Biochemist: The target is a sialidase-like protein from Clostridium perfringens, with this sequence: MEAGKLIKEDYTIESWTVFEEALNHAKDLNNDIEATKEGVDEATVRLKEAMNSLEKVNNEGEIVIGPVNNFEASEIAKKNVTVTWSAPESTKGLEGYVLYRDGKKVAEIGAEETSYKFKGLSRHTIYNFKIAAKYSNGELSKKESITLRTAR

The starting minibinder is: SQEIRDEIDLFFFRAALKITILGAEGIQTGDEKLYIRNLTNYLIKLPPAFKPFKKYIERKIAAQ

Structural biologist: All the structures and binding effects here are computed, not measured.

Biochemist: How does R14A change binding to the target?

Structural biologist: It erodes predicted binding sharply. Arg14, in the binder's first helix, hydrogen-bonds to the backbone of target Asp32, in a loop, and rests against Val40. Alanine cannot make that bond and only grazes Val40, while binder Leu17 loses target Leu29. The arginine probably anchors this region.

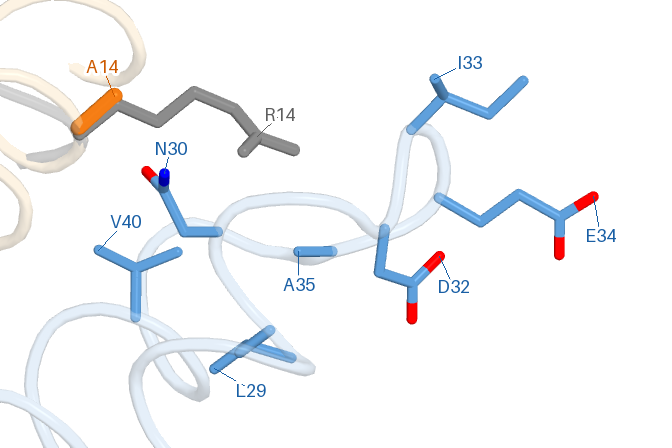
R14A near target Asp32 and Val40, with the old side chain gray, the new one orange and target residues blue. Here and below, any dashes link polar atoms that lie close in one sampled model; only those that persist from model to model count as bonds in the text.

Biochemist: If L17Y were the only difference from the baseline, still our starting design, would binding remain the same?

Structural biologist: No, it is predicted to decrease greatly. Leu17 nestles among target Ala26, Leu29, Asn30, Val40, Ala43 and Thr44. With tyrosine, no reliable binding arrangement emerges, perhaps because the ring is too bulky for this largely nonpolar pocket.

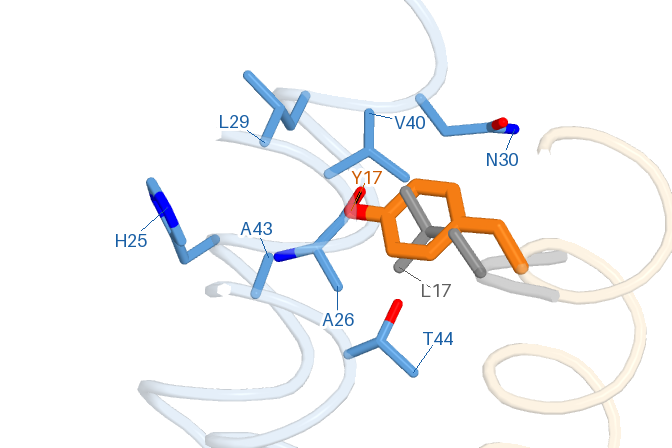
L17Y with target Ala26, Leu29, Val40 and Ala43.

Biochemist: What does L10Q/A24V do to the interaction?

Structural biologist: It loosens the modelled interaction drastically. Binder Leu10 lies against target Lys37, and Ala24 fits among target Phe19, Leu23, Leu47 and Met51. The variant cannot be placed with confidence. Valine may crowd that hydrophobic patch, but I cannot separate the two substitutions.

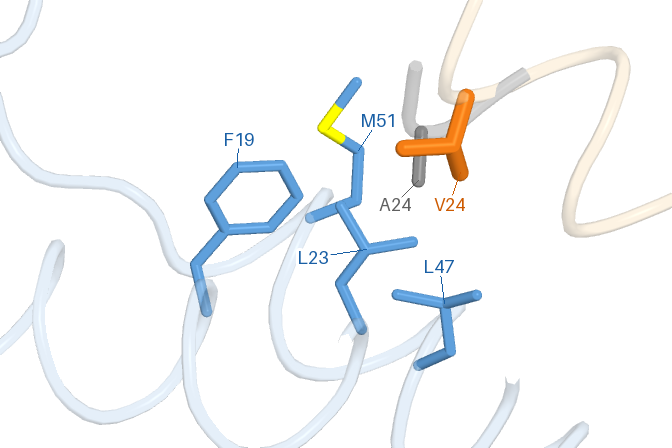
A24V with target Phe19, Leu23, Leu47 and Met51.

Biochemist: Does I21K make a better or a worse binder?

Structural biologist: A far worse one, by prediction. Ile21 covers target Leu23, Ala26, Lys27 and Asn30. The lysine design has no dependable pose, plausibly because it puts a positive charge on a nonpolar surface beside Lys27.

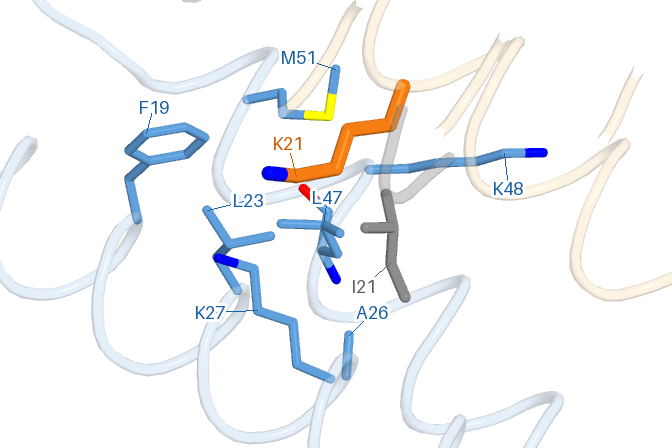
I21K laid onto the earlier design's pose, near target Leu23, Ala26 and Lys27.

Biochemist: Would the L17R variant lose grip on the target?

Structural biologist: Yes, its computed grip loosens severely, and its placement becomes uncertain. The pocket around target Ala26, Val40 and Ala43 that holds leucine seems to offer a long, charged side chain little room or compensation for shedding water.

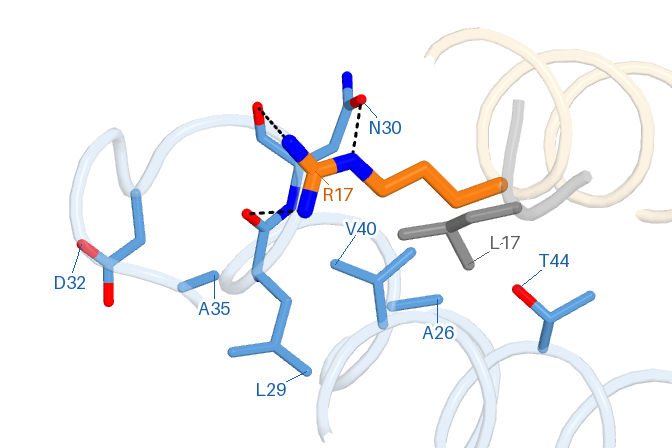
L17R with target Ala26, Leu29, Val40 and Thr44.

Biochemist: Explain briefly how T20L/A24G changes binding.

Structural biologist: It erodes predicted binding. Leu20 keeps threonine's contacts with target Leu47 and Lys48 and adds Thr44. Gly24, however, loses target Leu47 and only brushes Phe19, Leu23 and Met51. Glycine may leave a cavity and weaken the helix, though neither substitution appears alone.

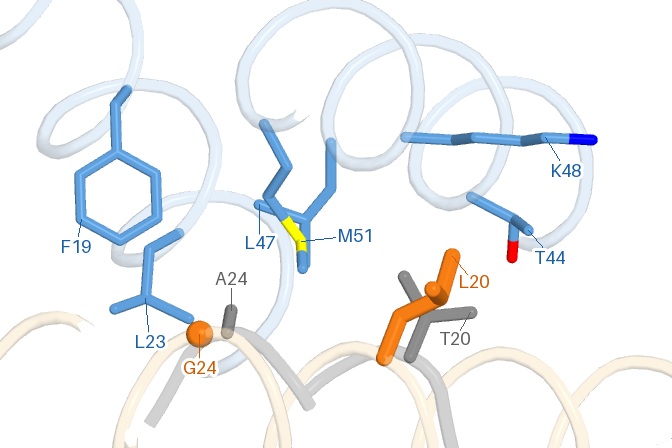
T20L/A24G with target Phe19, Leu23, Thr44, Leu47, Lys48 and Met51.

Biochemist: With G26L as the only change, would binding stay the same?

Structural biologist: No, it is predicted to increase, and this design becomes the baseline. Neither glycine nor leucine here touches the target consistently, although neighboring binder Ile27 gains target Trp16. Leucine favors helices more than glycine does, so it may act indirectly by steadying the first helix.

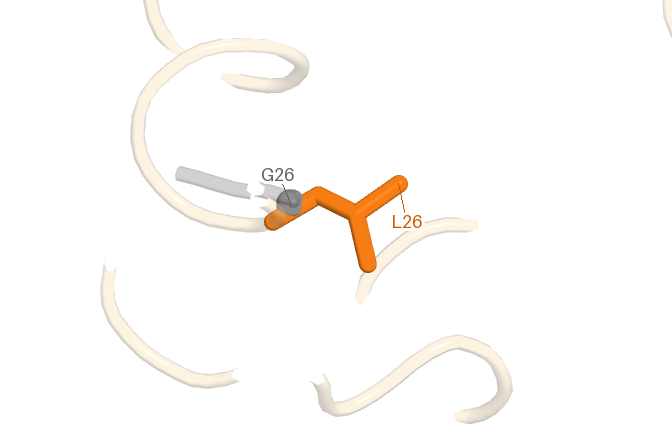
G26L, with no target residue close enough to be drawn.

Biochemist: Say what A16S does to the interaction.

Structural biologist: Nothing notable; the modelled interaction holds. Binder Ala16 just skims target Thr44, and serine skims Thr44 and Lys48. This peripheral spot apparently accepts either small side chain. The baseline keeps alanine.

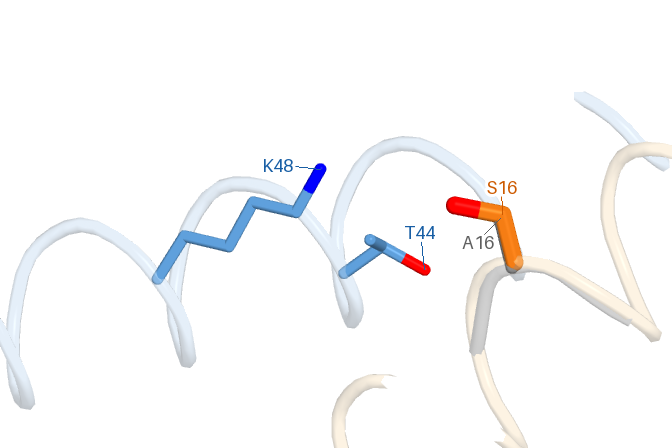
A16S with target Thr44 and Lys48.

Biochemist: Is the binder better or worse with A24E?

Structural biologist: Much worse in the prediction, with no trustworthy pose. Glutamate would bring bulk and charge where alanine sits snugly against target Phe19, Leu23, Leu47 and Met51. Together with the valine and glycine designs, this suggests a site sized for a methyl group.

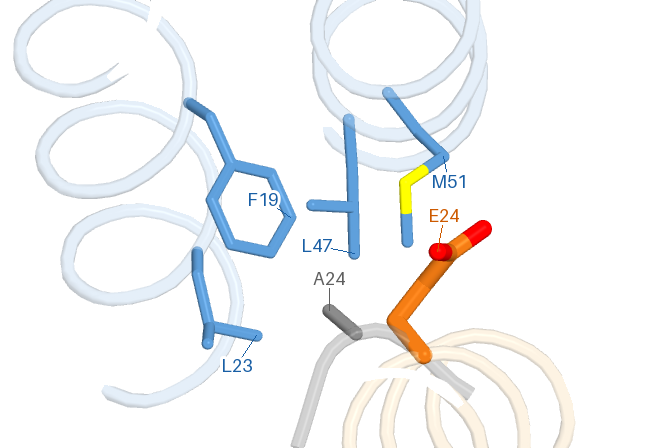
A24E with target Phe19, Leu23, Leu47 and Met51.

Biochemist: Would an F13E/G23A variant lose grip?

Structural biologist: No, its predicted grip stays about the same, and the baseline stands. Like phenylalanine, Glu13 contacts target Lys37, Val40 and Asp41, although its negative charge is now close to Asp41. Binder position 23 only grazes target Met51 either way. An aromatic ring seems dispensable here, unless the alanine masks a cost.

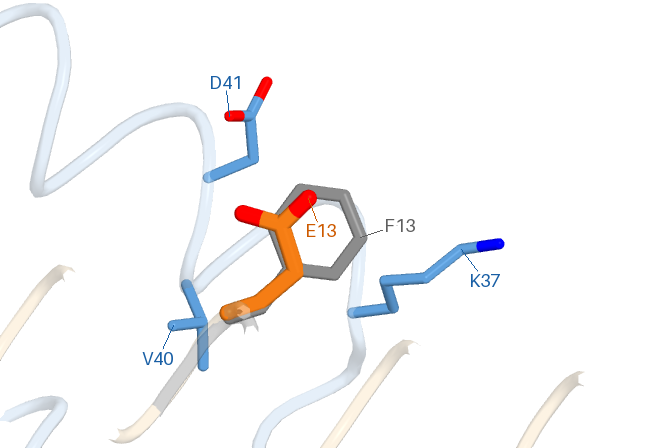
F13E with target Lys37, Val40 and Asp41.

Biochemist: How does Q28T change binding?

Structural biologist: It leaves computed binding essentially as is. In the baseline, Gln28 leans on target Phe19; threonine touches both Phe19 and Trp16. The added contact brings no evident benefit, so glutamine stays.

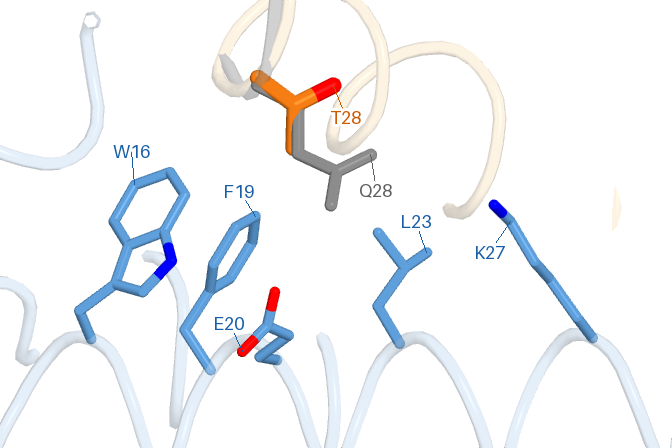
Q28T with target Trp16 and Phe19.

Biochemist: If only L17E differed from the baseline, would binding be unchanged?

Structural biologist: No, it is expected to fall steeply. Glutamate retains target Ala26, Asn30 and Val40 but loses Leu29, Ala43 and Thr44. Binder Arg14 gains hydrogen bonds to the backbone of target Leu29 and Asn30, and Thr20 reaches target Thr44, but these apparently cannot offset a charge in the pocket.

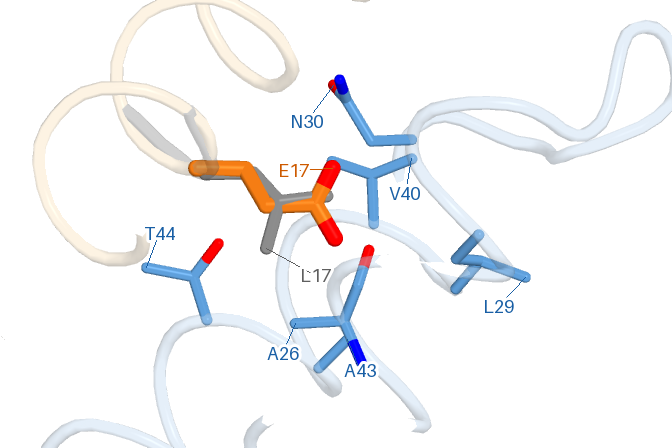
L17E with target Ala26, Leu29, Asn30, Val40, Ala43 and Thr44.

Biochemist: What does L17I/P47R do to the interaction?

Structural biologist: It tightens the predicted interaction, giving a new baseline. Ile17 keeps target Ala26, Asn30, Val40 and Thr44 while giving up Leu29 and Ala43. Glutamate lost those too, so staying nonpolar probably matters more than touching every wall. Binder Asp6 and Asp9 now pack against target Lys37, and Thr20 against Thr44, while Arg14 leaves Val40.

Position 47, in the binder's second helix, has no lasting target contact before or after. Replacing its proline might stabilize that helix, but neither substitution can take the credit alone.

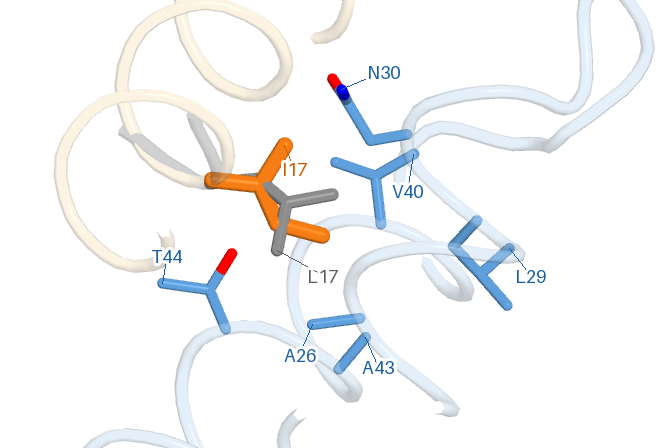
L17I with target Ala26, Asn30, Val40 and Thr44.

Biochemist: Does R14Y/I27L give a better or a worse binder?

Structural biologist: A much worse one, as modelled. Arg14 hydrogen-bonds to the backbone of target Asp32 and Ile33; tyrosine keeps the Asp32 bond, loses the other, and lies against Asn30 and Val40. Leu27 contacts target Leu6 in place of Trp16, Phe19, Met51 and Leu54. Losing that hydrophobic cluster looks costly, but either substitution could be responsible.

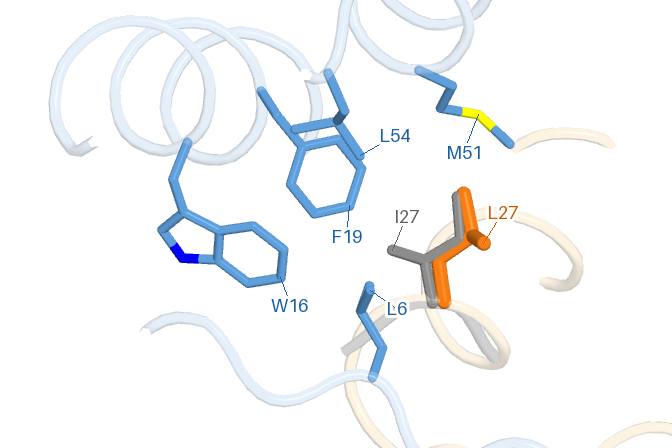
I27L with target Leu6, Trp16, Phe19, Met51 and Leu54.

Biochemist: Would the F13T variant lose its hold?

Structural biologist: Yes, its predicted grip loosens. Threonine keeps target Lys37 and Val40 but no longer reaches Asp41, and binder Asp6 and Asp9 lose their salt bridges to Lys37. Since the glutamate design kept Asp41 and held up, reach may matter more here than aromaticity.

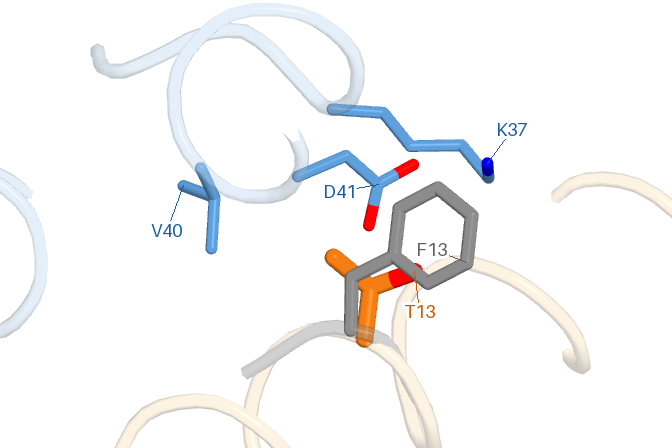
F13T with target Lys37, Val40 and Asp41.

Biochemist: How does D6N/E25P change binding?

Structural biologist: It erodes predicted binding heavily, leaving the pose unresolved. Binder Asp6 forms a salt bridge with target Lys37, and Glu25 with target Lys27. Both charges disappear, and proline probably disrupts the binding helix too. Their separate costs are unknown.

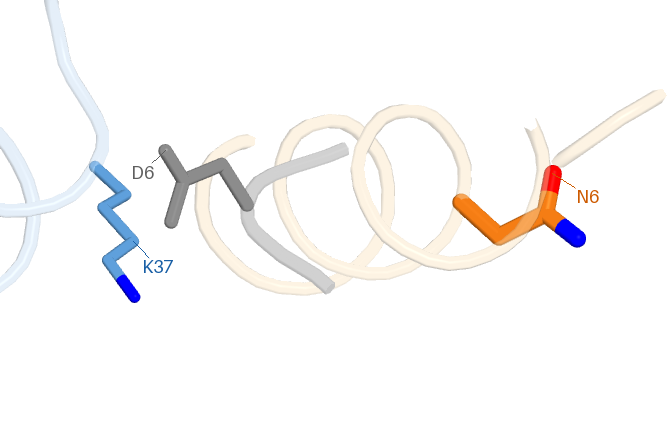
D6N laid onto the earlier design's pose, beside target Lys37.

Biochemist: Which design comes out best overall?

Structural biologist: The one carrying L17I/G26L/P47R, which has a confidently modelled interface and is predicted to bind far better than the start. Its sequence is: SQEIRDEIDLFFFRAAIKITILGAELIQTGDEKLYIRNLTNYLIKLRPAFKPFKKYIERKIAAQ

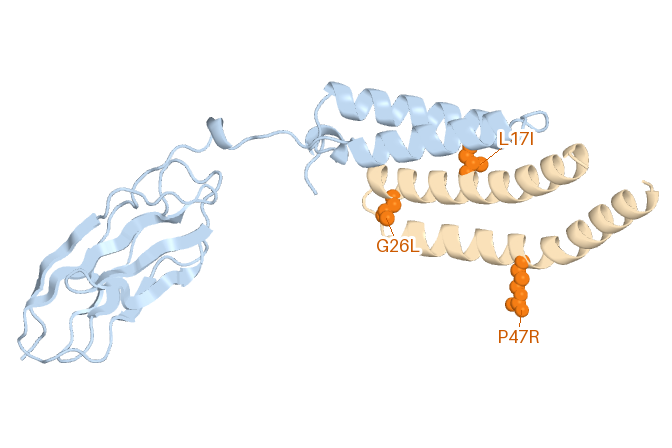
The whole final complex, with the target pale blue, the binder pale orange and side chains that differ from the start as orange spheres.

Biochemist: So what does this target want from a binder?

Structural biologist: The predictions favor one helix laying closely fitted nonpolar side chains across the target's helices. That means isoleucine or leucine at binder position 17, between target Ala26 and Val40; isoleucine at 21, beside Leu23; alanine at 24, against Phe19, Leu47 and Met51; and probably isoleucine at 27, by Trp16 and Leu54.

Around that core, they favor Arg14 bonding to the target's Asp32 loop, and a side chain at 13 long enough to reach target Asp41. The best design also pairs Asp6 and Asp9 with target Lys37, and Glu25 with target Lys27. Binder positions 16 and 28 tolerate the small polar replacements tried, and helix-friendly residues away from the interface, as at 26, appear to help.

They argue against charge at binder positions 17, 21 or 24, a large ring at 17 and trimming Arg14. Less certainly, they also disfavor valine or glycine at 24 and proline within the binding helix.